Client: How can a small protein grip a surface where oily side chains lie among charges and amides? It has to cover the former without stranding the latter away from water. My target is a bacterial response regulator, and I have a 70-residue minibinder.

Target: MAEPTVLVVDDSPTVRKIVQMTLQREHIRVITVGDGLSALTSVADEMPAVILLDIQLPRMDGYQICQIIRKNLQFRQIPIIMLSGKDGLFDKMRGRLAGSTEYLTKPFDSVELVQTVKKHLANWQERVPSQQEGARHRLRYRG

Starting binder: MIDEDDKALTPEEIEDIFAFVREKAAEYAGSPNGDRPGRRTAFMLAALIYVLENGNASLARELLKRLKKQ

Predicted complex (target, then binder):
């Protein structure tokens, strides 16, 4: 049942399609959404293994979405890769303060995208909180 | 530059939102967040609190509408 899924959040239909096709060639399950509120519901519904998150979203930007996810104990460990048209030092620092895992500057090539996503998918089994999936718990948080 | 749209939410609206959040949080506090609807509701309530604390009235209204439709 729990299949690793990559959630792509970008308000550009072209970017969503390109990323979806690129990752699907690698046999990665992909869900795409176009706005921040849909991203939050998708995180809760799908519990994605990796999130690709555009910073420049209408209404609720990528930094806000990242901060909200990081406050939730069930989702705070999900790798978030920020997508930005800017690579300035302050933009990268702001991403890290919001809790992002990595930062990709647009335009990015397909090799860079796939390598970054696969890097974070490799540890999916070990990052999933086990309480809600019936696995024996790592009770370290209780001990 | 101060957010001028906070006055779009009246004090009564803010109290109603917090009462709704407390009621929904209590409904789910005694249940595991193992099913998808419960997980979604709990997370969206946390998002609503975050948005209220950051003073974005229009986003708070949109979140509340989505939560009430469920």
């Amino acid at each position: 049942m729990a299949e690793p899924t990559v959630l792509v959040v970008d308000d550009s239909p072209t970017v969503r399609k390109i990323v979806q096709m690129t990752l699907q060639r690698e046999h990665i399950r992909v869900i795409t959404v176009g706005d921040g509120l849909s991203a939050l519901t998708s995180v809760a519904d799908e519990m994605p293994a990796v999130i690709l998150l555009d910073i420049q979203l209408p209404r609720m930007d990528g930094y806000q979405i990242c901060q909200i996810i990081r406050k939730n104990l069930q989702f705070r460990q999900i790798p978030i890769i920020m997508l930005s048209g800017k690579d300035g030092l302050f933009d990268k620092m702001r991403g890290r303060l919001a809790g992002s895992t990595e930062y990709l500057t647009k335009p990015f090539d397909s090799v860079e995208l796939v390598q970054t996503v696969k890097k974070h998918l490799a540890n999916w089994q070990e990052r999933v909180p086990s309480q809600q999936e019936g696995a024996r718990h790592r009770l370290r948080y209780r001990g | 530059m101060i957010d001028e749209d906070d006055k779009a939410l009246t004090p009564e609206e803010i109290e109603d939102i917090f009462a709704f959040v407390r009621e929904k949080a209590a409904e789910y506090a005694g249940s595991p967040n193992g099913d998808r609807p419960g997980r979604r509701t709990a997370f969206m309530l946390a998002a609503l609190i975050y948005v209220l604390e950051n003073g974005n009235a229009s986003l708070a209204r949109e979140l509340l509408k989505r939560l009430k439709k469920q």

Consultant: Binding is assessed here from models of the complex, so structures and outcomes alike are computed, not measured. Each mutant of the binder is built on, and compared with, the best design so far, called the reference. That is initially your starting binder, for which no reliable binding mode is predicted.

Client: What about Ala42 to Ser and Phe43 to Ile in helix 2, with Leu63 to Thr in helix 3?

Consultant: The ranking is about the same. Neither design docks convincingly, so there are no contacts to compare.

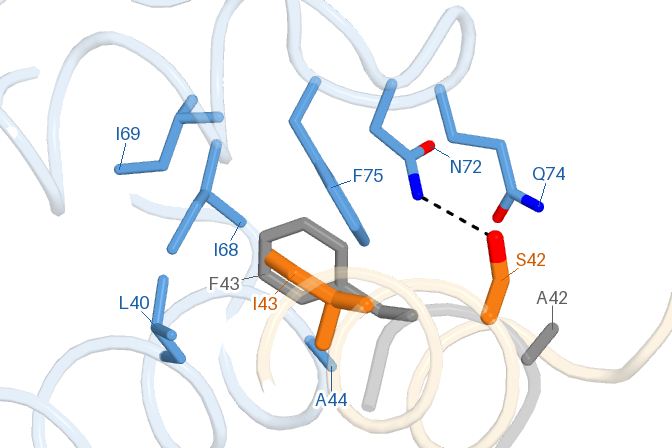
Phe43 to Ile and Ala42 to Ser near target Leu40, Asn72 and Phe75, with old side chains gray, new ones orange and target residues blue. Throughout, dashed lines are the polar contacts of just the one model drawn; the text goes by what most predictions agree on, which may be fewer bonds.

Client: And Arg36 to Lys and Ala47 to Arg in helix 2, with Leu59 to Val in helix 3?

Consultant: This mutant ranks lower. Its placement is uncertain too, so contacts cannot tell us why.

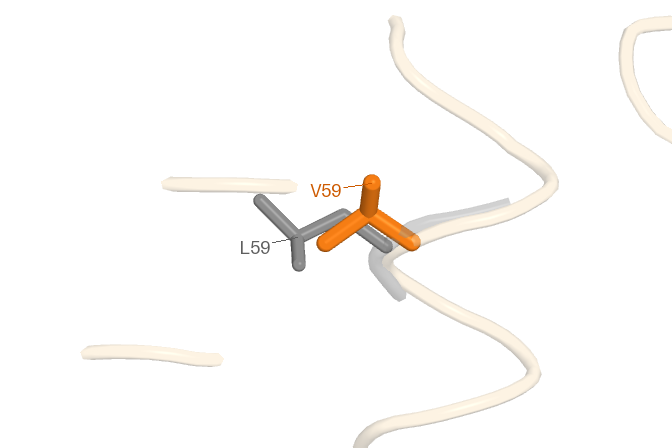
Leu59 to Val, with the old binder overlaid on the new pose and no target residue near enough to draw.

Client: Suppose we change Asn33 to Leu in a loop, Arg40 to Tyr in helix 2, and Leu59 to Phe?

Consultant: The calculation is largely indifferent. Adding these hydrophobic side chains still yields no well-defined complex.

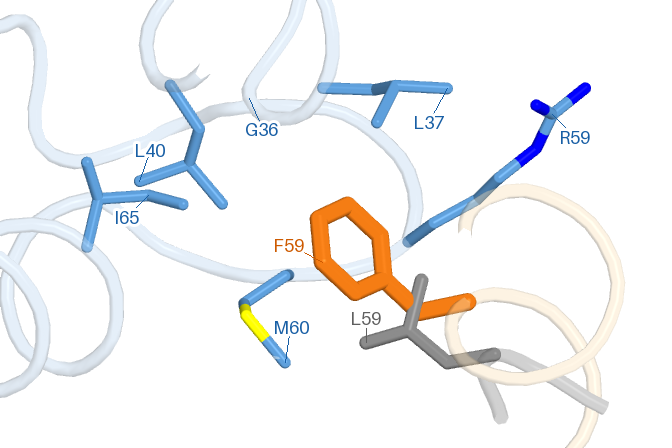
Leu59 to Phe near target Leu37, Arg59 and Met60.

Client: What about three aromatics on helix 3: Leu59 to Trp, Glu62 to Tyr and Arg66 to Phe?

Consultant: They are computed to be roughly neutral. The binding mode stays unresolved, and the starting binder remains the reference.

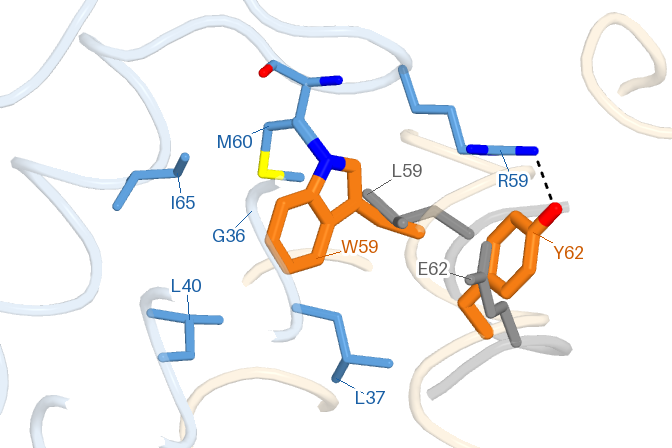
Leu59 to Trp and Glu62 to Tyr near target Leu37, Arg59 and Met60.

Client: What if Ala42 to Ser and Phe43 to Ile come with Ala46 to Thr, also in helix 2?

Consultant: That is computed to be strongly favorable, and it becomes the reference. A defined interface appears. Binder Ile43 rests against target Leu40, Val43 and Phe75. Binder Thr46 lies against target Ile68, Lys71 and Asn72, and both it and binder Ser42 hydrogen-bond to that asparagine.

The earlier mutant with Ser42 and Ile43 makes no headway, which points to Thr46, at least in their company, although that mutant also carries Thr63. Threonine plausibly suits this mixed spot by offering a methyl to the nonpolar surface and a hydroxyl to the amide.

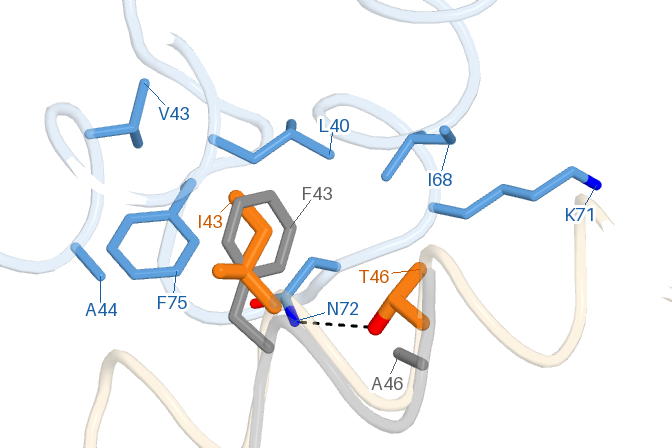
Phe43 to Ile and Ala46 to Thr with target Leu40, Ile68, Asn72 and Phe75.

Client: From there, how do Arg40 to Pro and Val51 to Ala in helix 2 fare, with Ser58 to Gly in helix 3?

Consultant: They rank far lower, and the binder can no longer be placed reliably. In the reference, binder Arg40 forms a salt bridge with target Asp45, binder Ser58 hydrogen-bonds to target Arg59, and binder Val51 grazes target Met60. Proline and glycine cannot supply those polar links and tend to weaken helices, so several causes are possible.

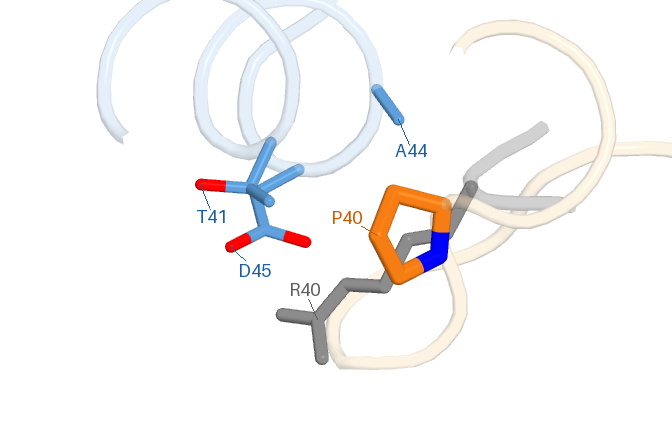
Arg40 to Pro beside target Thr41, Ala44 and Asp45.

Client: And Leu59 to Met, Ala60 to Val and Arg66 to Gln, all in helix 3?

Consultant: The calculation disfavors them. Binder Leu59 touches target Leu37, Arg59 and Met60, whereas methionine misses the leucine. Binder Gln66 also makes less contact with target Leu37 than arginine does, and binder position 60 has no steady partner either way. Poorer coverage of that leucine may be the cost.

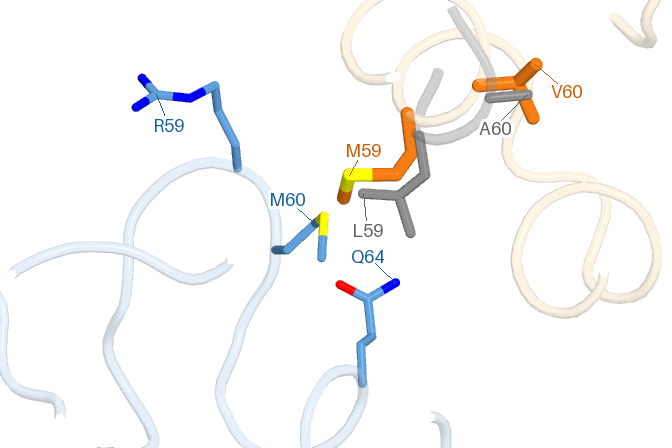
Leu59 to Met and Ala60 to Val near target Arg59, Met60 and Gln64, with the old binder overlaid on the new pose.

Client: What happens with Ala47 to Lys, Ser58 to Ala and Leu59 to Trp?

Consultant: They are predicted to destabilize the complex severely, leaving no trustworthy arrangement. Binder Ala47 sits against target Ile68, probably a poor place for a long, charged chain. Alanine at binder position 58 also lacks the hydroxyl to bond with target Arg59, and tryptophan may crowd its surroundings. These effects cannot be separated.

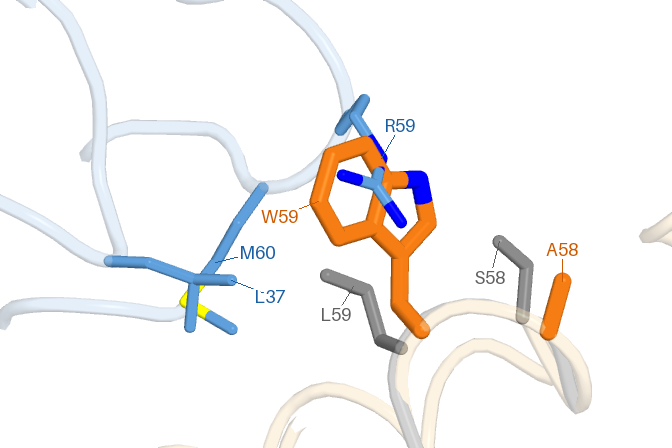
Leu59 to Trp and Ser58 to Ala, overlaid on the reference pose near target Leu37, Arg59 and Met60.

Client: How about Val51 to Asn and Glu53 to Arg, in helix 2?

Consultant: This pair ranks higher and is carried forward. Binder Asn51 brushes target Met60, as valine does, and now target Ile68 too. Neither side chain at binder position 53 engages the target consistently. Such faint contacts do not explain the gain.

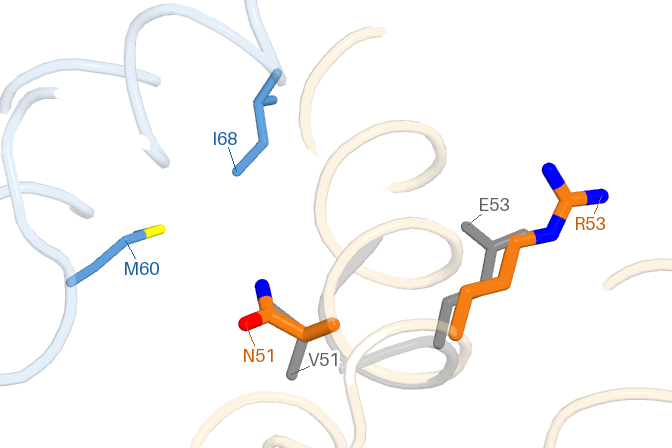
Val51 to Asn and Glu53 to Arg with target Met60 and Ile68.

Client: And Asp5 to Glu in the opening loop, Tyr28 to Leu in helix 1, and Met44 to Leu in helix 2?

Consultant: Together they are predicted to stabilize the complex, and all three join the reference. Binder Leu44 meets target Thr41, where methionine has no lasting contact, while the other two positions stay off the interface. Elsewhere, binder Arg36 now leans on target Asp45, and binder Arg39 hydrogen-bonds to that aspartate's backbone. Helix 2 may be seated better, though no single mutation can take the credit.

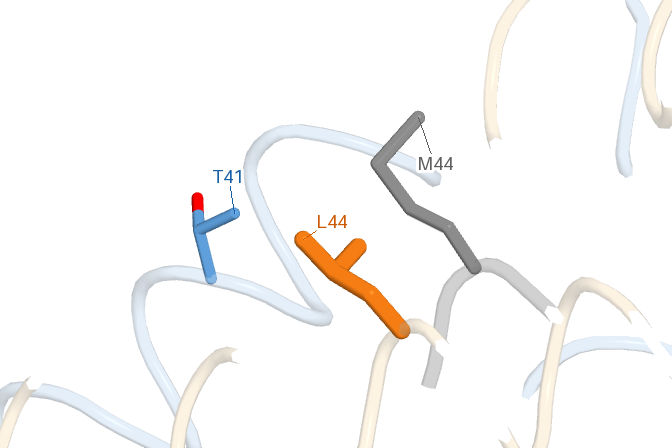
Met44 to Leu beside target Thr41.

Client: What about Ile43 to Pro and Tyr50 to Phe in helix 2, with Leu59 to Val?

Consultant: That mutant is heavily disfavored by the calculation, and its docking becomes uncertain. In the reference, binder Ile43 covers target Leu40 and Phe75. Binder Tyr50 spans target Gln64, Gln67, Ile68 and Lys71, hydrogen-bonding to Gln67. Proline may distort the helix, phenylalanine lacks the hydroxyl, and valine shortens the side chain next to target Arg59. Any of these could contribute.

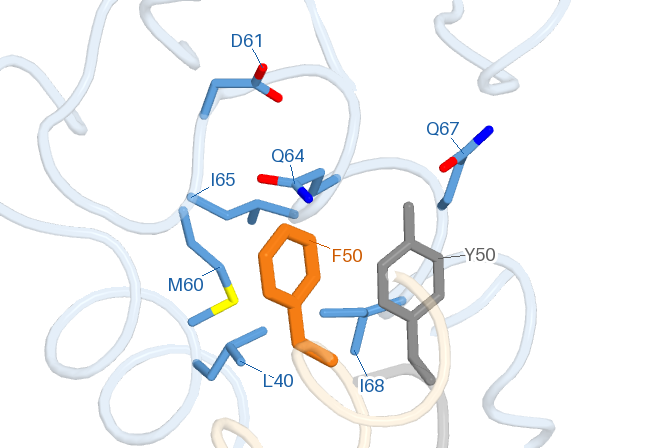
Tyr50 to Phe, overlaid on the reference pose near target Gln64, Gln67 and Ile68.

Client: Suppose Ile14 to Val, in helix 1, accompanies Leu63 to Thr?

Consultant: The ranking hardly moves, so the reference stands. Binder position 14 has no regular target partner. Binder Thr63 only skims target Leu37, which leucine contacts more fully, while binder Arg39 picks up target Gln74. The weakened contact seems either minor or compensated.

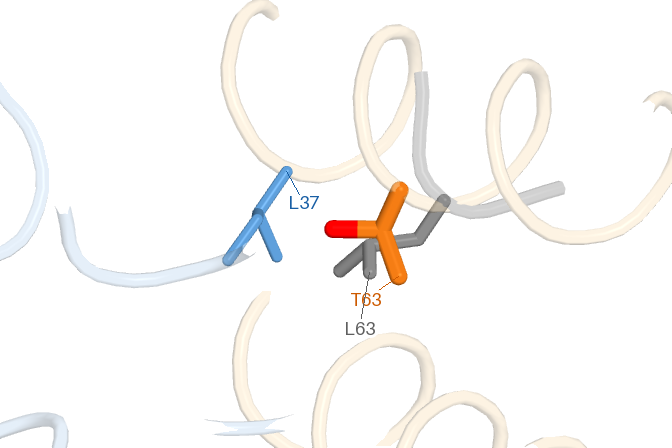
Leu63 to Thr beside target Leu37.

Client: And Met1 to Pro at the chain's start, with Ala29 to Lys in helix 1?

Consultant: No appreciable change is predicted. That fits, since neither position holds on to the target before or after.

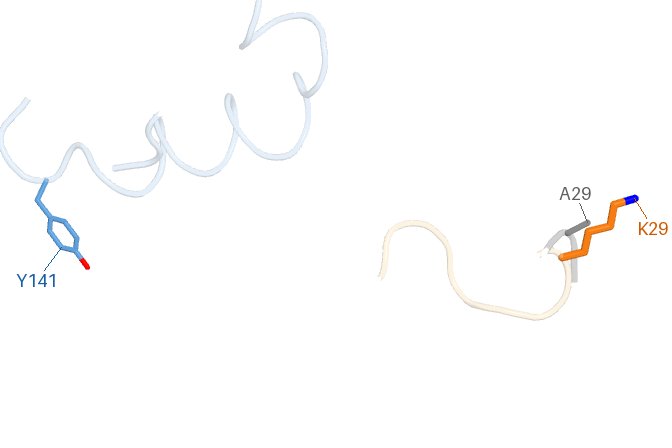
Ala29 to Lys with target Tyr141.

Client: What do Leu28 to Phe and Glu62 to Lys do?

Consultant: They are computed to be unfavorable. Binder Glu62 lies against target Leu37 and forms a salt bridge with target Arg59, whereas lysine puts a positive charge near that arginine. Binder Ser58 loses its hydrogen bond there too, and binder Arg36 and Arg39 lose their links to target Asp45. Charge reversal is the likelier cause, since binder position 28 makes no steady contact, but it is not tested alone.

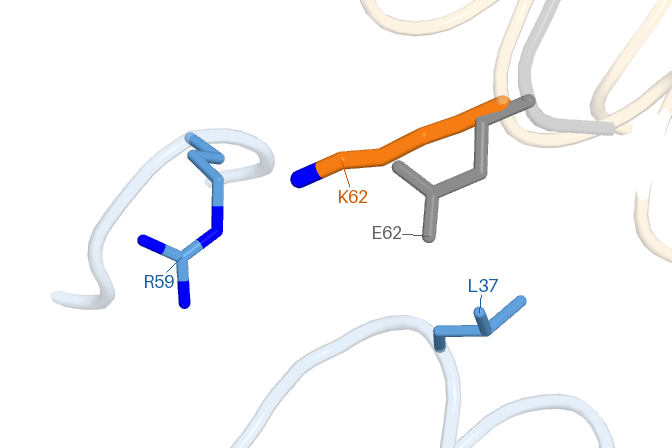
Glu62 to Lys near target Leu37 and Arg59.

Client: How about Arg36 to Gln, Arg39 to Ser and Leu44 to Tyr, along helix 2?

Consultant: This combination ranks lower. Binder position 36 lets go of target Asp45. Binder Arg39 hydrogen-bonds to the backbone of target Ala44 and Asp45 and reaches target Met47 and Phe75; serine keeps only a contact with target Ala44 and adds a hydrogen bond to target Gln74. Binder Tyr44 hydrogen-bonds to target Thr41. The new bonds apparently do not replace the arginines' reach and charge.

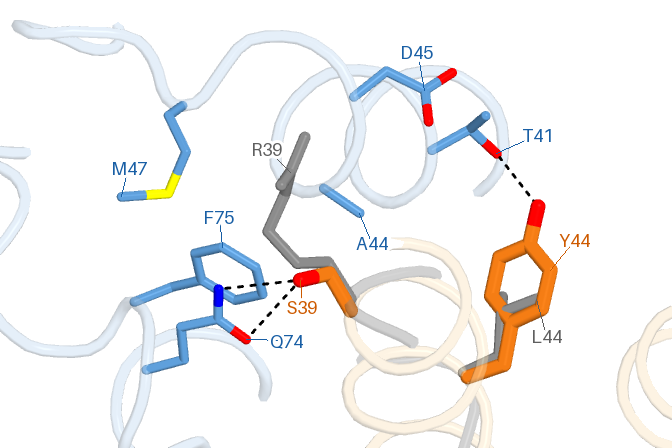
Arg39 to Ser and Leu44 to Tyr with target Thr41, Ala44, Asp45 and Gln74.

Client: And Glu5 to Asp, Ala29 to Lys and Asn33 to Tyr?

Consultant: They rank about level with the reference and are not kept. Binder Tyr33 gains a contact with target Gln74, to no evident benefit, and the other two positions remain unengaged.

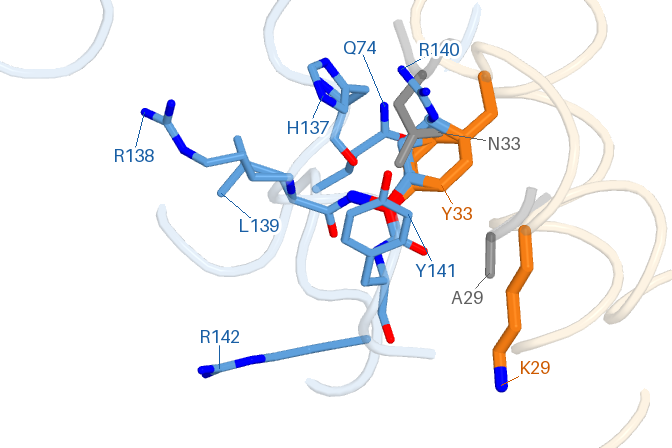
Asn33 to Tyr and Ala29 to Lys with target Gln74 and His137 through Arg142.

Client: What about Gly34 to Trp in the loop, with Arg36 to Asn and Leu44 to Gln?

Consultant: These are predicted to destabilize the complex. Binder Trp34 reaches target Gln74, and binder Asn36 keeps the contact with target Asp45 while adding a hydrogen bond. However, binder Gln44 scarcely meets target Thr41, and binder Arg39 loses its bond to the backbone of target Asp45. Those losses, perhaps with the missing positive charge, seem to outweigh the additions.

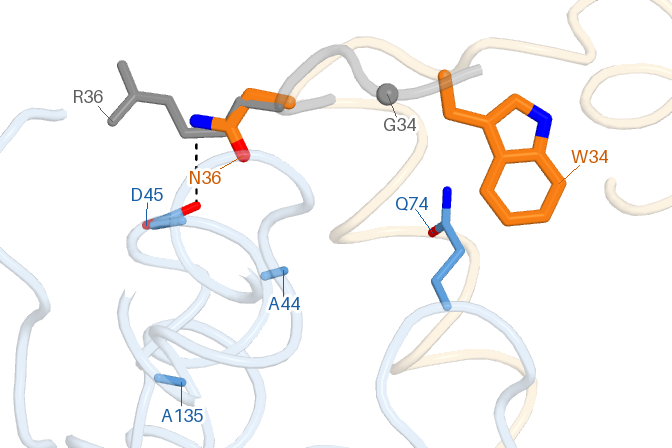
Arg36 to Asn and Gly34 to Trp near target Ala44, Asp45 and Gln74.

Client: Which design comes out best overall?

Consultant: The one carrying Asp5 to Glu, Tyr28 to Leu, Ala42 to Ser, Phe43 to Ile, Met44 to Leu, Ala46 to Thr, Val51 to Asn and Glu53 to Arg. It ranks far above the start and has a confidently predicted interface.

Its sequence: MIDEEDKALTPEEIEDIFAFVREKAAELAGSPNGDRPGRRTSILLTALIYNLRNGNASLARELLKRLKKQ

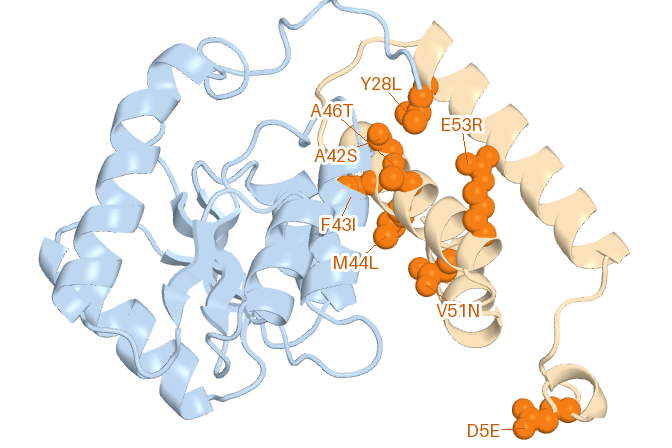
The final complex, with the target pale blue, the binder pale orange and side chains that differ from the start as orange spheres.

Client: So what does this target want from a binder?

Consultant: The predictions favor a helix 2 that pairs nonpolar contact with hydrogen bonding. That means an aliphatic Ile43 over target Leu40 and Phe75, Leu44 against target Thr41, and a small Ala47 against target Ile68. Hydroxyls serve the neighboring amides: binder Ser42 and Thr46 for target Asn72, and binder Tyr50 for target Gln67.

They also favor complementary charges on either side. Binder Arg36, Arg39 and Arg40 gather around target Asp45. On helix 3, binder Glu62, Ser58 and Leu59 attend target Arg59, while binder Arg66 and the more tolerant position 63 cover target Leu37.

Because mutations come in groups, these individual preferences are inferences. The disfavored mutants suggest avoiding proline in helix 2, a long charged residue at binder position 47, a positive charge facing target Arg59, and short polar replacements for the arginines around target Asp45. Loop aromatics reaching target Gln74 bring no predicted gain in the combinations tried.